Student: The target is the ribonuclease VapC from Actinomycetes: MLIVDTGPLVALLNQNDPDHESCADLLESHDGELLITPYVLTETCYLLAKYVSPDAEINLVEAISAGDLVQTTTEQDDLARMVELMKQYRGFPLGIADASVIALAERFKVSSVATLDHHHFHAITPRHTTALTLLP

The starting design is a 77-residue minibinder: SDDEEYDAQLFQQYHDAYMNFLEQLFEKVEELQELRRSGASKEEIARALQEIKEVFDYSFEIFDRLQEKFEEAARRN

A model of the two together, with the target as the first chain:
Amino acid sequence: MLIVDTGPLVALLNQNDPDHESCADLLESHDGELLITPYVLTETCYLLAKYVSPDAEINLVEAISAGDLVQTTTEQDDLARMVELMKQYRGFPLGIADASVIALAERFKVSSVATLDHHHFHAITPRHTTALTLLP
Amino acid sequence: SDDEEYDAQLFQQYHDAYMNFLEQLFEKVEELQELRRSGASKEEIARALQEIKEVFDYSFEIFDRLQEKFEEAARRN
């Protein structure tokens, strides 16, 4: 399983993104489930509609409906954990979408995260492993 | 603490409202694609696209509010 952050999704759906090819290669070659949170979905939709096109937003929603991306549920314990993470990393600061990615990784015991923001994610120590594996 | 219990209830309420609009987004996109497959008129397609935009704008407003509440809670204690 690979948890996917906002950056790689925007890059995937925008052919003009300088990271498009690396993110497309990563996401299209992955042999398991690609997981997103609802908060990553909304942040991605916002950026696609604003900087790419409304059609790119619709394509993302369709990819989820088709099962190419798996939108996970957010449990009440995830919401509580997200607040704890945002308190712990308030000097960053840590945004709600990033906090949701870490909470999901902890609950599902997934160590691999697709993100273009390696510097921020590298500084985070999750509870379930010594460090997240950041891709690409 | 009482602040943590209040925050949890508030976050769950906002999250549930947010998820309701997000589910409507998925429904509206499916409706748009059914209209396209059935050869619907340009007016019907434009209305469906406007509905998608309106539902997304609501879901984003709630997302933005929820982020504000998380940031507010993170600054306490």

Where does it sit?

Tutor: Its two helices cover a mostly helical site. Target P38, Y39, L41, T42, C45 and Y46 form the middle, flanked by V61, E62 and I64 on one side and L79, M82, V83, M86 and I96 on the other. Every structure and outcome here is computed, with no measurement behind it.

Student: Round 1 makes the binder substitutions F11L+Y18V in helix 1. F11 touches target V83, while Y18 lies against target P38, Y39 and T42, hydrogen bonding to T42 and the P38 backbone. What happens?

Tutor: The calculation favors the pair, which becomes the current lead. L11 reaches target L79, M82, V83 and I96, and V18 keeps the tyrosine's neighbors without its hydrogen bonds. Binder D7 gains a salt bridge to target R90. Better nonpolar fit may outweigh the lost bonds, though neither substitution can take sole credit.

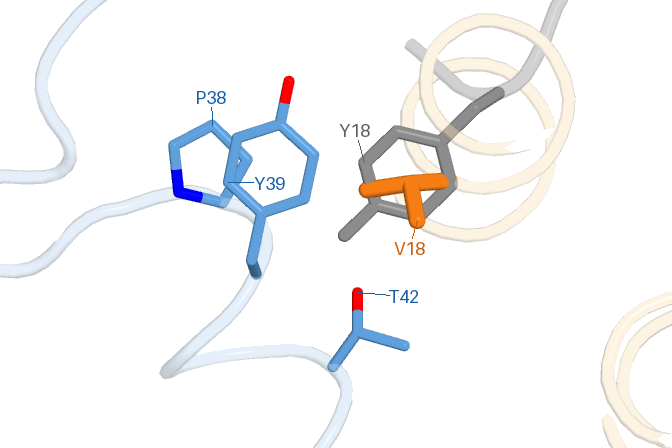
Y18V beside target P38, Y39 and T42, with the old side chain gray, the new one orange and target residues blue. Each close-up shows one of several predicted models, with close polar atoms joined by dashes; the text goes by what most predictions agree on, which may be fewer bonds.

Student: Round 2 is F21I+L32K. F21 rests on target T42 and C45, and L32 grazes target I58.

Tutor: This is strongly disfavored. K32 meets target I58 and forms a salt bridge with E62, but I21 has no lasting contact. The new bridge probably cannot replace a ring covering the middle of the site.

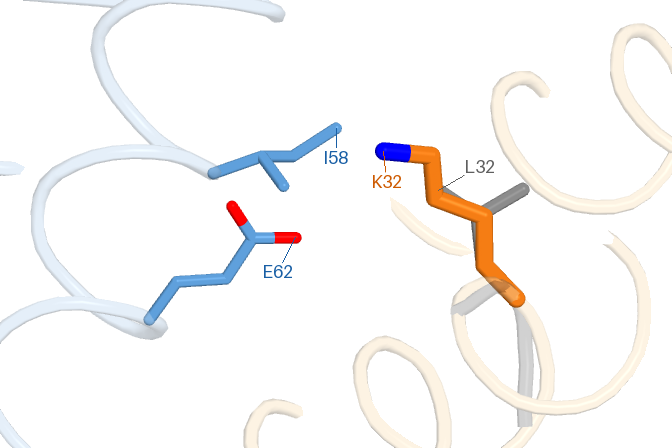
L32K with target I58 and E62.

Student: What about Y14R+L22Y in round 3? Y14 contacts target Y39 and I96, and L22 contacts target P38 and L41.

Tutor: The calculation heavily disfavors it and cannot place the binder reliably, so there are no new contacts to interpret. Crowding at 22 or a charge beside nonpolar surface at 14 could be responsible.

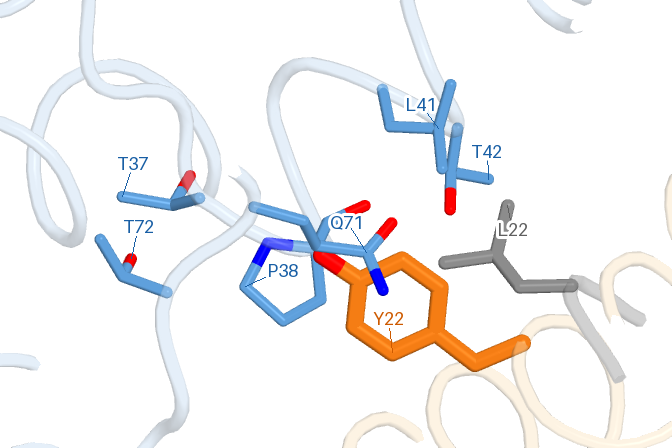
L22Y among target P38, L41, T42 and Q71.

Student: Round 4 tries V18F+F70Q. V18 touches target P38, Y39 and T42, while F70, in helix 2, covers target M86 and I96.

Tutor: It is disfavored by a wide margin. F18 keeps the same partners and Q70 meets target V83, M86 and I96, but binder L11 loses target L79 and M82. Bulk at 18 may disturb the seating, and glutamine probably suits that greasy patch poorly.

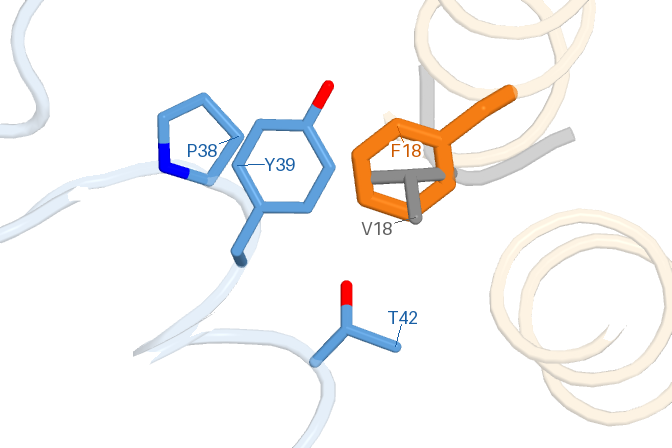
V18F against target P38, Y39 and T42.

Student: Round 5 is L11K+L25S. L11 nestles among target L79, M82, V83 and I96, and L25 leans on target V61.

Tutor: That pair is sharply disfavored. K11 contacts only target V83 and M86, and S25 hardly reaches target V61. Both trade a leucine for a polar residue, which likely weakens hydrophobic packing on both flanks.

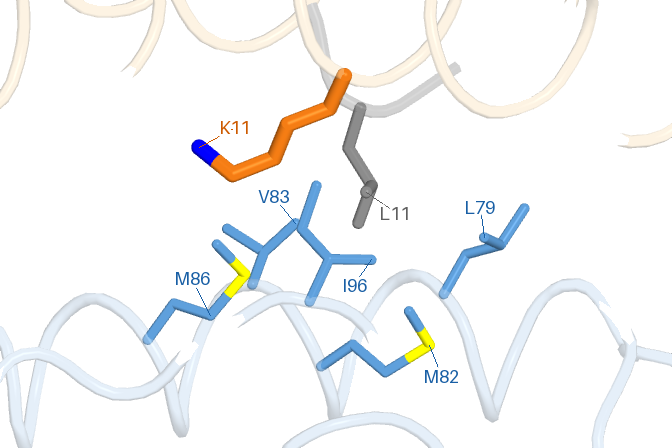
L11K with target L79, M82, V83, M86 and I96.

Student: And L22F+Q33N in round 6? L22 sits on target P38 and L41, and Q33 touches and hydrogen bonds to target E62.

Tutor: The calculation strongly disfavors it. N33 keeps the hydrogen bond. F22 spreads onto target T42 and C45, while binder V18 and F21 both lose T42, suggesting that the ring displaces its own neighbors.

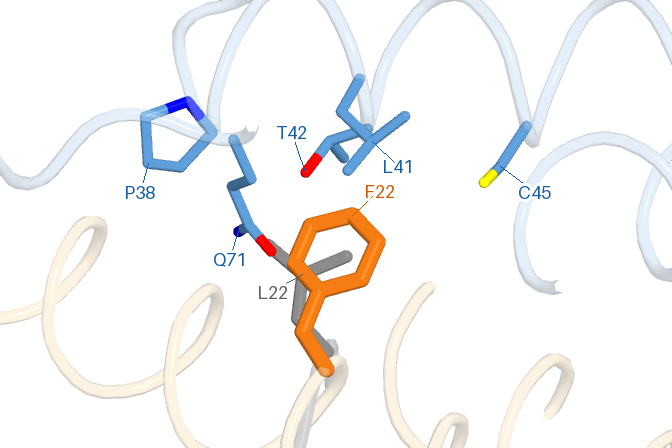
L22F near target P38, L41, T42 and C45.

Student: Round 7 brings M19N+F26I. M19 touches target P38, and F26 spans target L41, V61 and I64.

Tutor: This one is disfavored, so the round 1 design remains the current lead. N19 only brushes target P38, and I26 retains just target V61. The shorter, branched isoleucine may cover too little of that nonpolar patch.

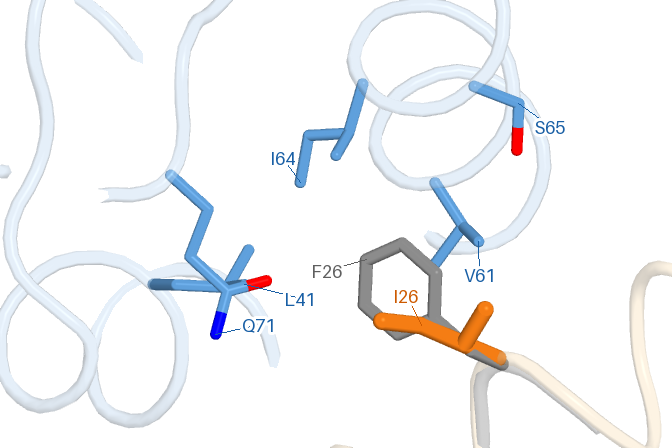
F26I facing target L41, V61 and I64.

Student: Round 8 is E4Q+V18S. E4 skims target V83 and K87, and V18 meets target P38, Y39 and T42.

Tutor: The calculation has no real preference, and the current lead stays. Q4 is just as peripheral, and S18 touches only target T42. Position 18 appears to tolerate a small polar residue.

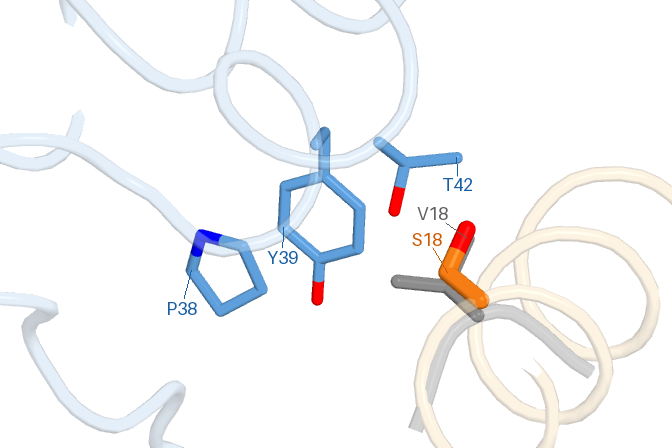
V18S beside target P38, Y39 and T42.

Student: Round 9 has E4D+L32S. E4 lies at the fringe of target V83 and K87, and L32 at the fringe of target I58.

Tutor: It comes out about level and is not carried forward. D4 gains a salt bridge to target K87 as binder D7 loses its own to target R90, perhaps an even trade. S32 remains marginal, and this tolerance hints that F21I is the costlier part of round 2, although serine is no test of lysine.

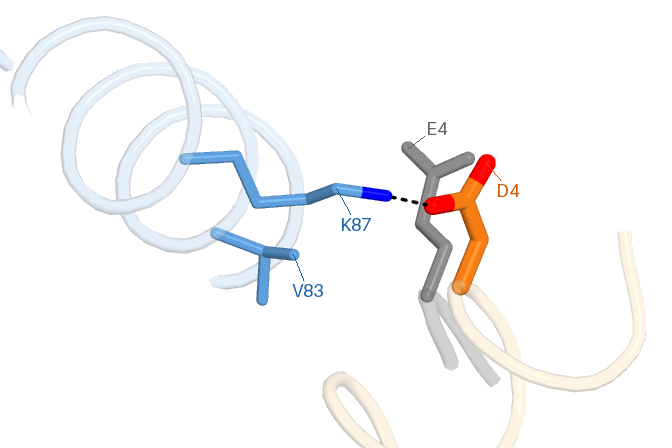
E4D near target V83 and K87.

Student: Round 10 is D7L+F56K. D7 has that bridge to target R90, and F56, in helix 2, contacts target C45, A49 and E57.

Tutor: The pair is favored and becomes the current lead. L7 settles on target V83 and M86, K56 forms a salt bridge with target E57, and binder D64 gains a hydrogen bond to target Y46. Each new residue plausibly matches its surroundings, one nonpolar and one acidic, but their effects cannot be separated.

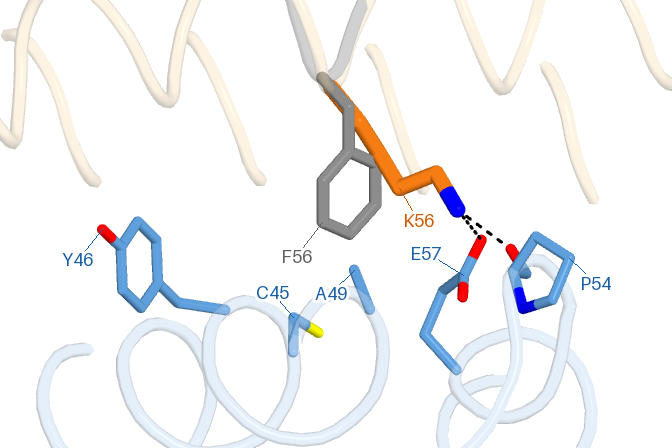
F56K with target C45, Y46, A49 and E57.

Student: Round 11 combines E4D+V18S. E4 now forms a salt bridge with target K87, and V18 still touches target P38, Y39 and T42.

Tutor: The result is essentially unchanged, so neither is kept. D4 preserves the bridge, and S18 hydrogen bonds to target T42, which may offset its reduced packing.

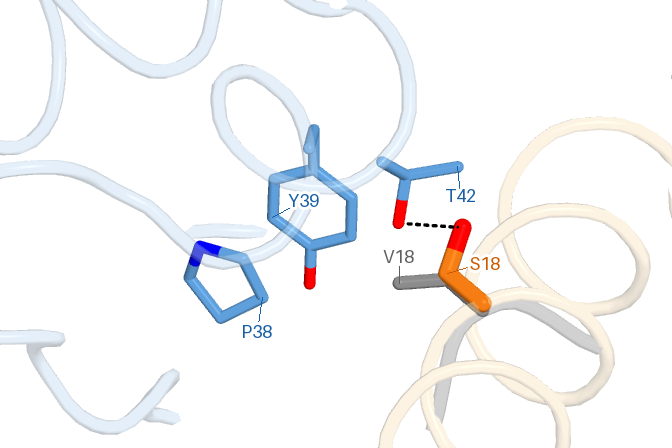
V18S with target P38, Y39 and T42.

Student: How does E23A+K56N fare in round 12? E23, in helix 1, has no consistent target partner, and K56 pairs with target E57.

Tutor: The calculation favors it, making this the current lead. A23 also stays off the target, N56 hydrogen bonds to target E57, and binder L25 now reaches E57 too. A positive charge at 56 seems unnecessary, but the contacts do not clearly explain the gain.

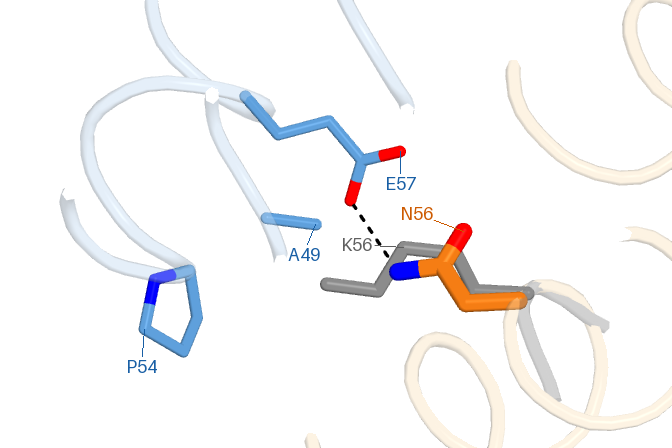
K56N near target A49, P54 and E57.

Student: Round 13 is Q33E+A74E. Q33 hydrogen bonds to target E62, and A74, late in helix 2, grazes target R90 and P93.

Tutor: It is neither favored nor disfavored, and the current lead holds. E33 puts a negative charge beside target E62, while E74 contacts target R90 and P93 and hydrogen bonds to the G91 backbone. Repulsion and added contact may cancel.

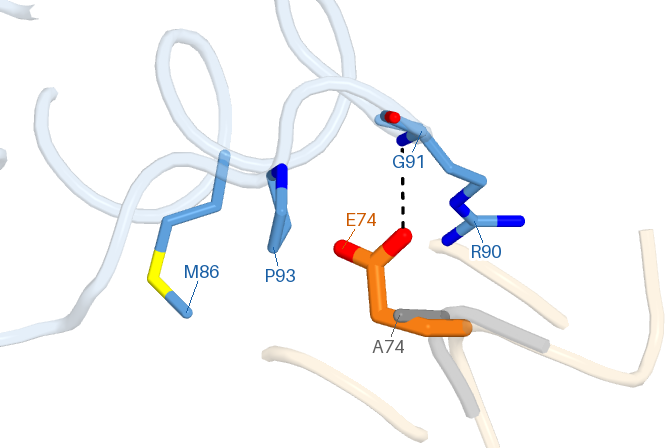
A74E by target R90, G91 and P93.

Student: Round 14 tries F60L+D64L in helix 2. F60 covers target Y46, A49 and K50, while D64 hydrogen bonds to that Y46 and forms a salt bridge with K50.

Tutor: The calculation disfavors the pair. L60 keeps only target Y46, and L64 finds no steady partner. Losing both ring coverage and polar bonds probably loosens this edge.

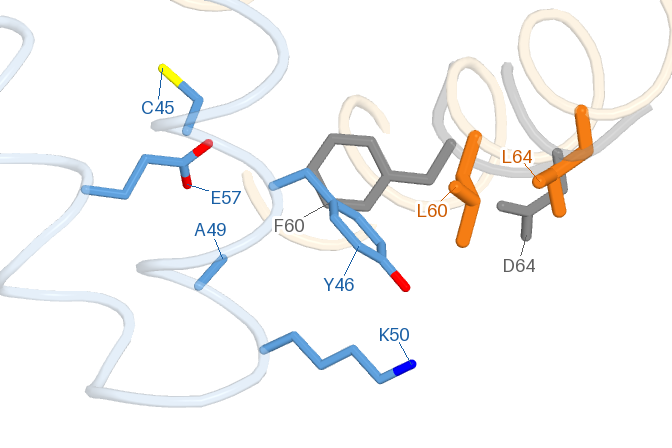
F60L+D64L opposite target Y46, A49 and K50.

Student: Round 15 is Y14T+F26M. Y14 touches target Y39 and I96, and F26 lies across target L41, V61 and I64.

Tutor: It roughly ties with the current lead, which stays. T14 retains target I96, and M26 only skims target L41, V61, I64 and Q71. Flexible methionine may fit where isoleucine does not, but the thinner contacts leave the tie unexplained.

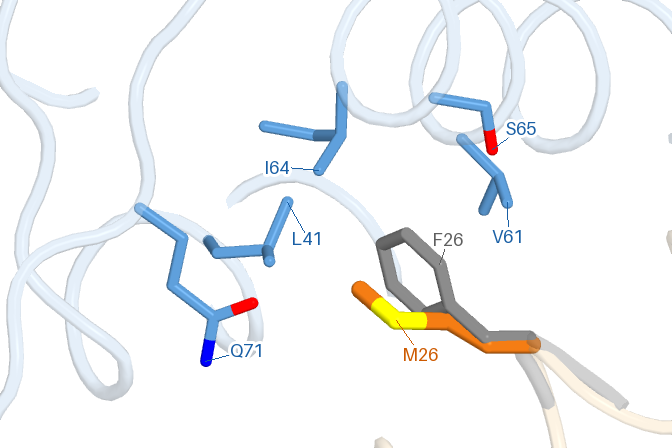
F26M among target L41, V61, I64 and Q71.

Student: Round 16 makes V18F+F60W. V18 sits against target P38, Y39 and T42, and F60 against target Y46, A49 and K50.

Tutor: This is disfavored. F18 keeps those neighbors and W60 meets target E43 and Y46, but the binder shifts. Its E4 loses the bridge to target K87, and its L7 leaves target V83 and M86. Extra bulk in the middle may pry that end away.

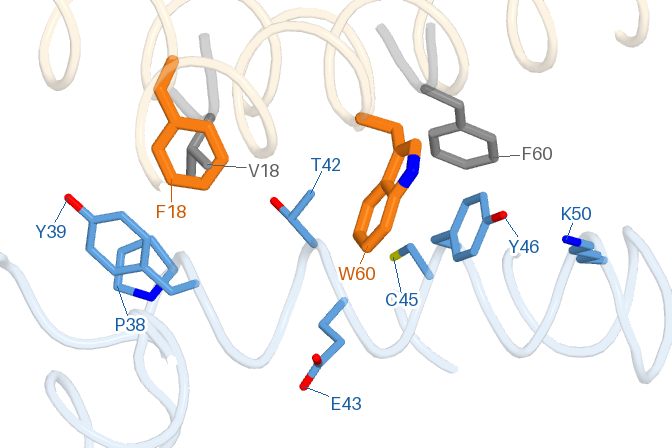
V18F+F60W with target P38, Y39, T42, E43 and Y46.

Student: Round 17 is M19D+L22I. Both original residues touch target P38, and L22 also meets target L41.

Tutor: The calculation sees little difference, so the pair is not kept. D19 leaves the interface, while I22 contacts target P38, L41 and Q71. M19 looks dispensable, which points toward F26I as the problem in round 7.

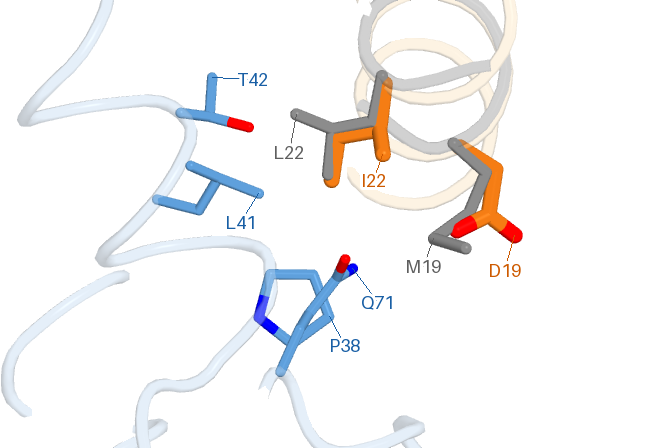
M19D+L22I near target P38, L41 and Q71.

Student: Which design is best overall?

Tutor: The round 12 design, which the calculation strongly favors over the start. It carries D7L+F11L+Y18V+E23A+F56N, and its interface is confidently predicted: SDDEEYLAQLLQQYHDAVMNFLAQLFEKVEELQELRRSGASKEEIARALQEIKEVNDYSFEIFDRLQEKFEEAARRN

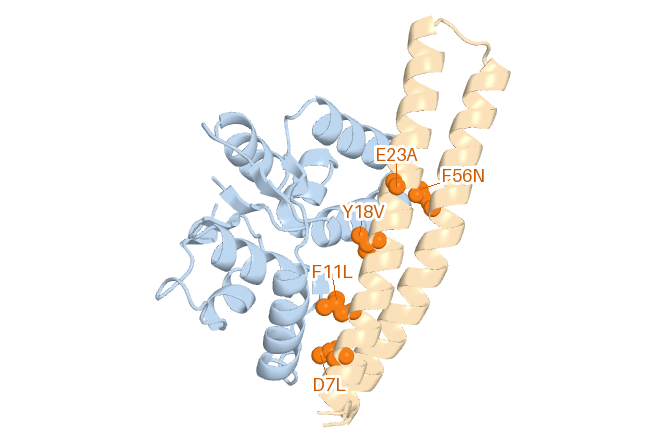
The final complex, with the target pale blue, the binder pale orange and side chains that differ from the start as orange spheres.

Student: What does this target want from a binder?

Tutor: The substitutions come in pairs, so single-position preferences are inferences. The predictions favor a nonpolar stripe along binder helix 1: leucines at 7 and 11 on the patch around target V83, F21 over target T42 and C45, leucine or isoleucine at 22 by target P38 and L41, and L25 with phenylalanine or methionine at 26 near target V61. Binder position 18 does best small, as valine or serine.

On helix 2, they favor asparagine or lysine at 56 facing target E57, F60 and D64 against target Y46 and K50, and F70 on target M86 and I96. Binder positions 4, 19, 32 and 74 seem more forgiving.

The changes to avoid, going by the disfavored pairs, are aromatic rings at 18 or 22, polar residues at 11, 25 or 70, isoleucine at 21 or 26, leucine or tryptophan at 60, and leucine at 64.